Biochemist: The target is phosphoglycerate mutase from Paenibacillus.

Target sequence: MNMTGTGINQPPAEMVNQLQQGGYVLYFRHAQPAETSGDPGLSAEGQEKAALLGNWMREQNIKLSLPVLTSPTHRTQETGKAAFQSIRVEEALAHMDTLFMENPAGEAMVMKTRLVSLLESIPSESTNTVLVAHSFSFNNQIKARPYLGLILLKPKGEGQGYEIADAFDF

Starting minibinder: MKELKEILKEAADMSQEDAKKFLSENQNRIYSLLESMLSKEKFEEFKEAAKSFKGKNVMAFLYLIVKSLKDAGYEDIADEIDREVF

Predicted structure:
Amino acid sequence: MNMTGTGINQPPAEMVNQLQQGGYVLYFRHAQPAETSGDPGLSAEGQEKAALLGNWMREQNIKLSLPVLTSPTHRTQETGKAAFQSIRVEEALAHMDTLFMENPAGEAMVMKTRLVSLLESIPSESTNTVLVAHSFSFNNQIKARPYLGLILLKPKGEGQGYEIADAFDF
Amino acid sequence: MKELKEILKEAADMSQEDAKKFLSENQNRIYSLLESMLSKEKFEEFKEAAKSFKGKNVMAFLYLIVKSLKDAGYEDIADEIDREVF
């Protein structure tokens, strides 16, 4: 019986083992935002679930490359702070559209170049890169659509591409 | 503007195959709204960028719409859509 009491789902043992081995890029959608105008931070439930996610990852001895990277919105920054504490804003995460532009120019090229580098770079041994950003799909079948949805990416090295390894909805 | 937000939200919840069909069926409406809101130069820029995504990634196309609105000075509406869609 799965009596979590945590308010988040827990991934299967196979995925936990992957996260513990490290070498992945973890692409998260932010936690639930507050329902106010503008660029709000998280709702109370969003704050709580983000903190539970972070606690769970620490309890599982999943190592992260710090700081985690967030887009510039308050909801992504608060998700990163609540879960992982150490954050840095990465502007390119507000420009996921550029990743699939065929012939980007100017700033779009700069953004795409940064995004590709983030997705292809193998994190230091045993750690995982963390990106806290927005609802997005890297292929037709896998989305980080729910709050705290995860896409697990396997970088192959700078200039060598990456794979979509798995997905999980916390 | 409510209409555009609803279209984008609905598309974001679909599979990419269903979303591509849905957006194709609503393309004239989307483009008509954007043409009325953007300057001629900005609308042409949007159309050129949209060709780059043709059939490749629905979420990237939705991002482009929201960014185009924000760049054109519709920040409150763009932020509302961004928060609810992304």

All structures and binding effects here are computed rather than measured.

Is binding predicted to be impaired by Ala60Tyr in the binder?

Structural biologist: Yes, impaired. Ala60, in helix 4, rests against the target's Asp97, whereas tyrosine lies against its Phe100. Some contacts form nearby, but the binder loses hydrogen bonds to target Asn140 and His95, suggesting that the bulky ring shifts the fit. The starting design remains the current lead.

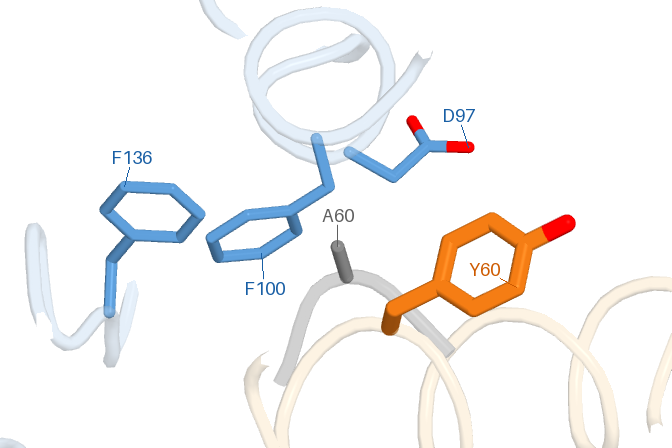
Ala60Tyr, with the old side chain gray, the new one orange, and target Asp97, Phe100 and Phe136 blue. Throughout, dashed lines are the polar contacts of just the one model drawn; a bond that most other predictions lack is treated as absent in the text.

Biochemist: Hypothetically, would Phe86His make this binder worse at binding or better?

Structural biologist: Neither, by prediction, so it isn't kept. Like phenylalanine, histidine at the binder's C-terminus touches target His134 and bonds through its backbone to target Arg29 and Ser135, although the bond to His30 goes. The backbone may matter more here than the ring.

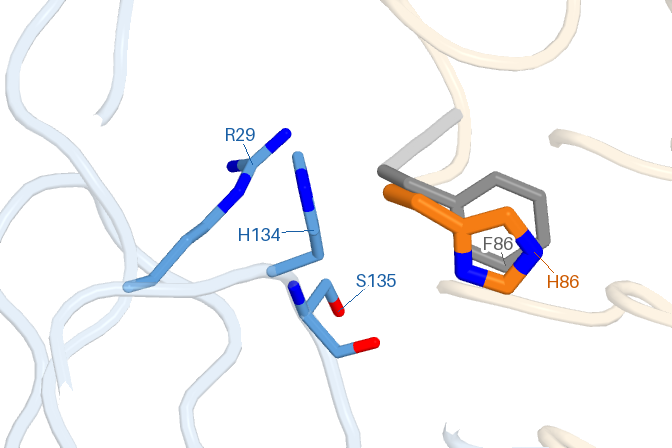
Phe86His beside target Arg29, His134 and Ser135.

Biochemist: Does Met59Val bring about stronger binding than the current lead's?

Structural biologist: No, predicted binding weakens. Met59 in helix 4 lies against target Ser135 and Phe136. Valine is branched near the backbone and may fit poorly there, but the mutant can't be placed reliably on the target, so that is conjecture.

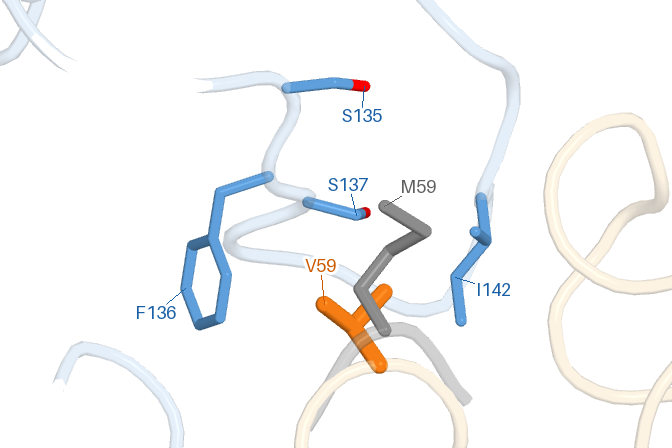
Met59Val with target Ser135, Phe136, Ser137 and Ile142.

Biochemist: Is binding impaired by Ala60Glu?

Structural biologist: Yes, severely, in the prediction. There is no trustworthy model of this complex, but glutamate would put a negative charge beside the target's Asp97. Together with the tyrosine result, that suggests the position suits something small and uncharged.

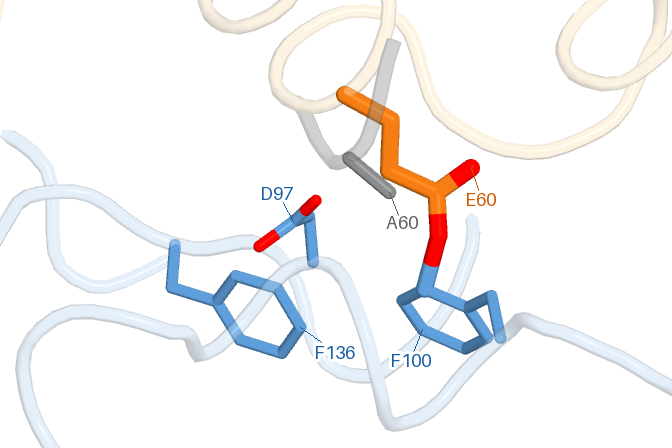
Ala60Glu near target Asp97, Phe100 and Phe136.

Biochemist: Would Ala12Trp make binding worse or better?

Structural biologist: Worse, as modelled. Ala12 in helix 1 hydrogen-bonds through its backbone to target Lys143. Tryptophan gives that up to contact target Ser135 and Ala144, while the binder's Met59 comes off that serine and its Phe86 leaves target His134. The large ring seems to gain its place at its neighbours' expense.

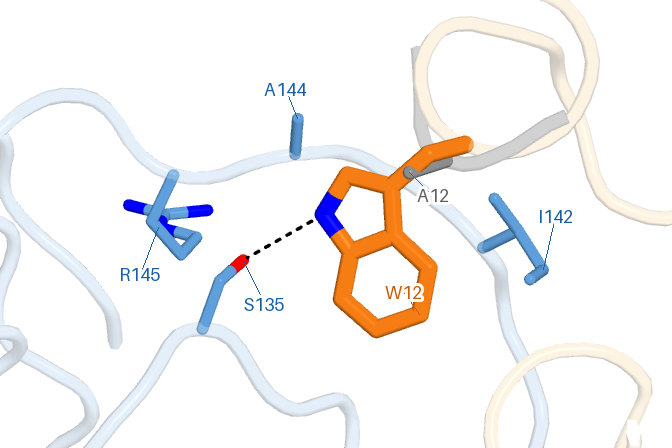
Ala12Trp with target Ser135, Ile142, Ala144 and Arg145.

Biochemist: Do Asp13Gly and Phe53Glu together strengthen binding?

Structural biologist: No, computed binding weakens sharply. Asp13 in helix 1 forms a salt bridge with target Arg145, and Phe53, in a loop, nestles against target Asp97, Phe100 and Met101. Glycine can't make that bridge, and glutamate brings charge to a greasy patch bordered by an acid. Either could be responsible, and the mutant's placement is uncertain.

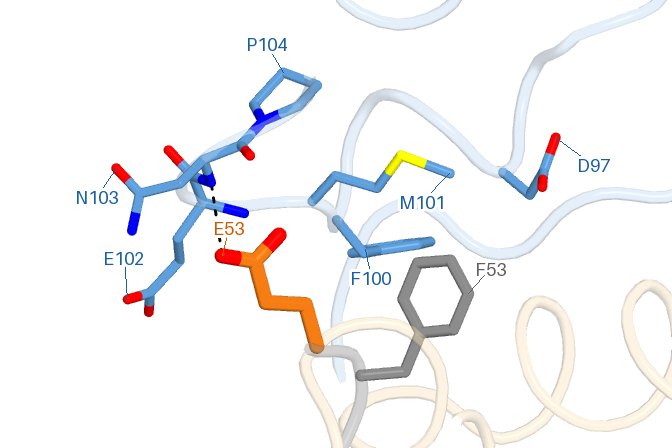
Phe53Glu near target Asp97, Phe100, Met101 and Glu102.

Biochemist: Is binding impaired by Ser52Trp with Phe86Thr?

Structural biologist: No, it's predicted to be preserved. Ser52 in helix 3 only grazes the target, while tryptophan leans on target Glu102. Thr86 keeps the backbone bonds to target Arg29 and Ser135 and adds a hydrogen bond to Arg75. The extra contacts bring no clear gain, so the current lead stands.

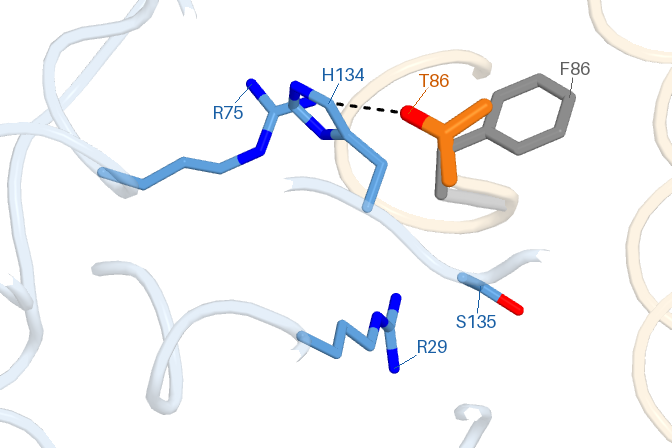
Phe86Thr with target Arg29, Arg75, His134 and Ser135.

Biochemist: Hypothetically, would Ala12Gly plus Lys67Arg make binding worse or better?

Structural biologist: Neither, in the prediction, and the pair isn't kept. Gly12 still bonds to target Lys143, which takes only a backbone. In helix 4, Arg67 retains lysine's positive charge and salt bridge to target Asp97, but not its hydrogen bond to His95.

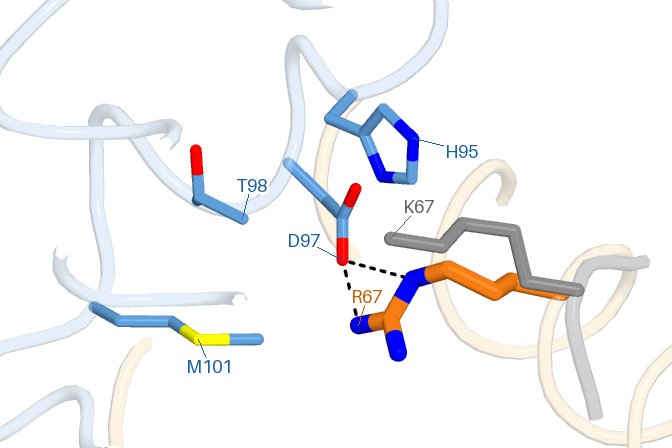
Lys67Arg beside target His95, Asp97, Thr98 and Met101.

Biochemist: Does Lys67Arg with Phe86Leu bring about stronger binding?

Structural biologist: Yes, stronger binding is predicted, and this mutant becomes the current lead. Arg67 now forgoes the salt bridge, lying against target His95 and hydrogen-bonding to it and to the backbone of target Ala94. Leu86 loses target His30 and His134 but keeps the backbone bonds to Arg29 and Ser135. Neither mutation appears alone, so the credit goes to the pair.

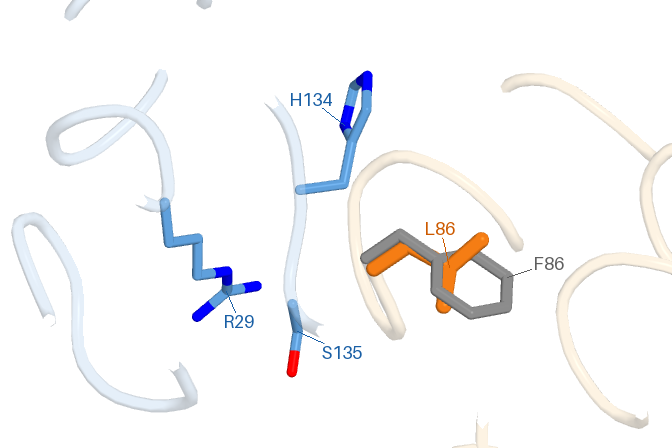
Phe86Leu with target Arg29, His134 and Ser135.

Biochemist: Is that lead's binding impaired by Arg67Tyr?

Structural biologist: Yes, it's expected to be far weaker. Tyrosine still touches target His95 but lacks arginine's hydrogen bonds, and offers no positive charge near target Asp97. Binder residues 12 to 14 also lose their hold on target Lys143 and Arg145, which suggests the whole binder shifts.

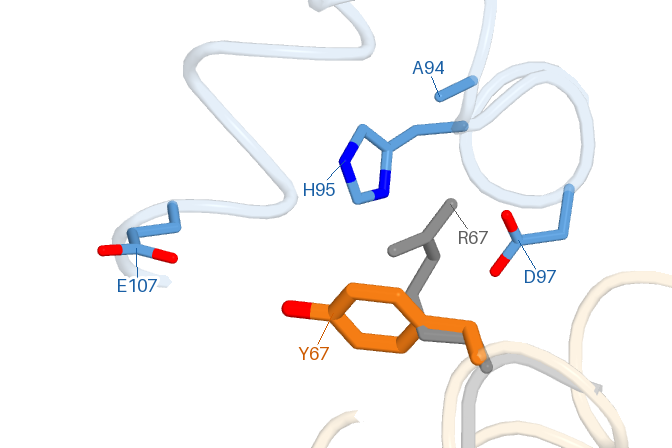
Arg67Tyr near target Ala94, His95, Asp97 and Glu107.

Biochemist: Would Met59Asn with Arg67Gln make binding worse or better?

Structural biologist: Much worse, by prediction. Asn59 gains hydrogen bonds to target Ser135 and Ser137, but the shorter, neutral Gln67 hardly reaches target His95, and the bonds to Lys143 and Arg145 vanish again. That fits a need for positive charge at 67, though Asn59 may share the blame.

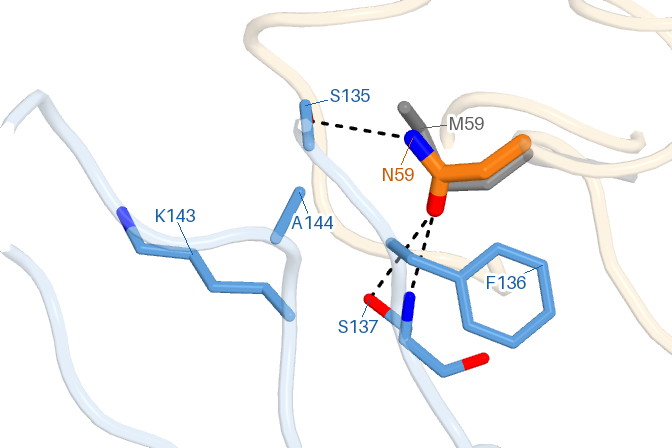
Met59Asn with target Ser135, Phe136, Ser137 and Lys143.

Biochemist: Do Met59Pro and Asp82Met give stronger binding than the current lead's?

Structural biologist: No, modelled binding about matches it, so neither is kept. Pro59 stays against target Phe136, and Met82 in helix 5 trades a salt bridge with target Arg75 for contact with His134. Backbone bonds to target Lys143 go, while the binder's Tyr63 gains contacts, so losses and gains may cancel.

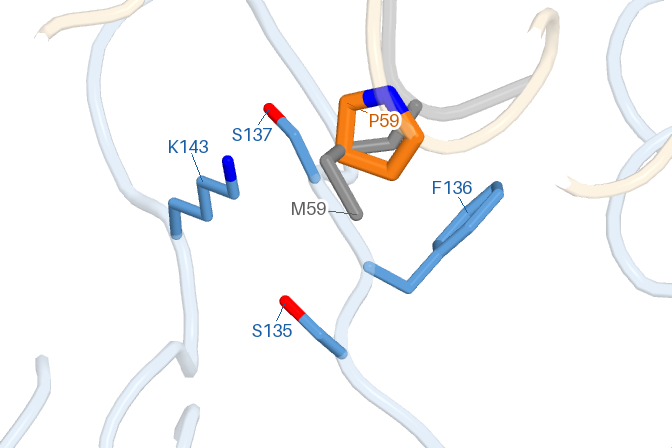
Met59Pro beside target Ser135, Phe136, Ser137 and Lys143.

Biochemist: Is binding impaired by Ser52Ala with Asp79Gly?

Structural biologist: Yes, it's predicted to be. Before and after, position 52 just brushes target Phe100, and 79 target Gly38. The binder's Ala60 comes off Phe100, but the contacts explain little. Glycine might loosen helix 5.

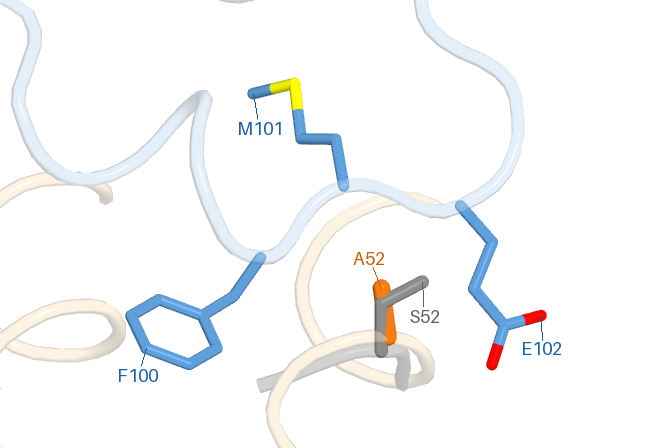
Ser52Ala near target Phe100, Met101 and Glu102.

Biochemist: Hypothetically, would Tyr63His make binding worse or better?

Structural biologist: Far better, as computed, making this the current lead. Both rings, in helix 4, sit against target Met96, Asp97 and Phe136 and hydrogen-bond to the backbone of target Ser135. Binder residues 56 to 58 now engage target Asn140, though Arg67 loses its hydrogen bond to target His95. Perhaps the smaller ring lets the binder settle more comfortably, since its own contacts don't explain so large a gain.

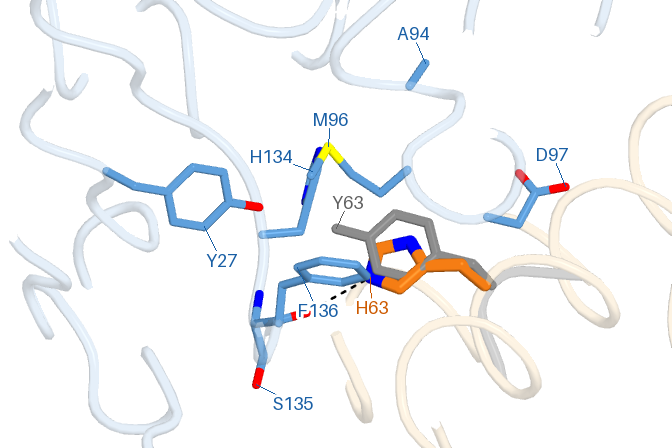
Tyr63His among target Met96, Asp97, His134, Ser135 and Phe136.

Biochemist: Do Phe53Ile and Asp82Ser bring about stronger binding than that?

Structural biologist: Yes, stronger binding is predicted, and both are kept. Ile53 only skims the target's Phe100 and Met101, where phenylalanine sat snugly, but binder Ser52 and Lys54 now pair backbone to backbone with target Glu102 and Phe100. Ser82 replaces the salt bridge to target Arg75 with a hydrogen bond, and the new Asn140 contacts go. The loop's backbone pairing may outweigh those losses, but the two mutations can't be separated.

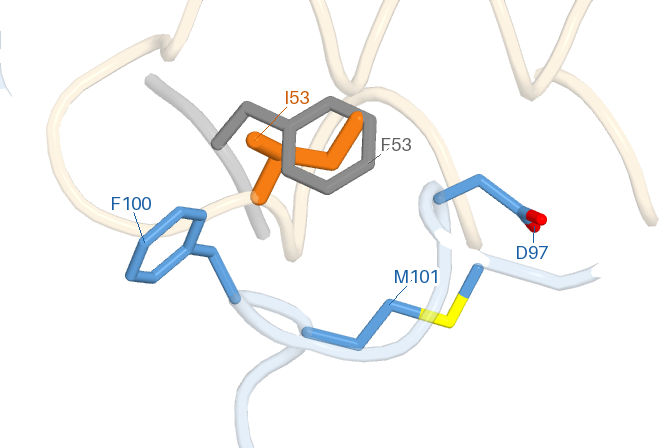
Phe53Ile with target Asp97, Phe100 and Met101.

Biochemist: Which design is best overall?

Structural biologist: That one, carrying Phe53Ile, Tyr63His, Lys67Arg, Asp82Ser and Phe86Leu. It is predicted to bind far better than the start, with a confidently modelled interface.

Final sequence: MKELKEILKEAADMSQEDAKKFLSENQNRIYSLLESMLSKEKFEEFKEAAKSIKGKNVMAFLHLIVRSLKDAGYEDIADEISREVL

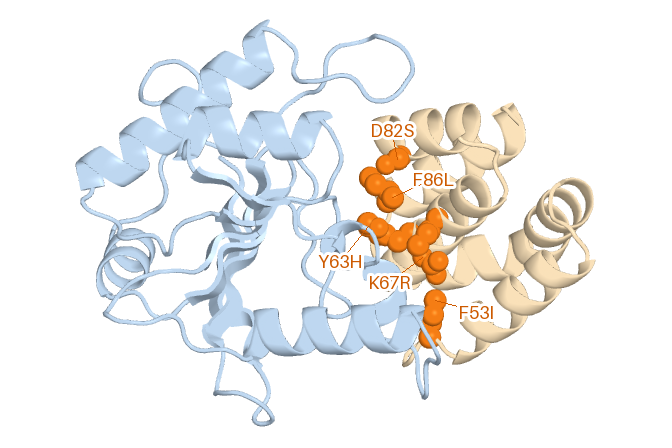
The final complex, with the target pale blue, the binder pale orange and the mutated side chains as orange spheres.

Biochemist: So what does this target want from a binder?

Structural biologist: The predictions favor helix 4 lying across the target's His95 to Asp97 and Ser135 to Phe136. On that helix, they prefer histidine to tyrosine at 63, a small residue at 60, and a long, positive side chain at 67. Methionine suits 59, although proline is tolerated alongside Asp82Met.

Around that core, the best design keeps its Asp13 paired with target Arg145, a polar residue at 82 facing target Arg75, and backbone hydrogen bonds from residues 12, 14, 52, 54 and 86. Position 86 accepts varied side chains, all of which keep its backbone bonded to target Arg29 and Ser135.

The predictions disfavor tryptophan at 12, valine at 59, bulk or negative charge at 60, and tyrosine at 67. Less certainly, because the mutations come in pairs, they also argue against glutamine at 67, an acid at 53, and glycine at 13 or 79.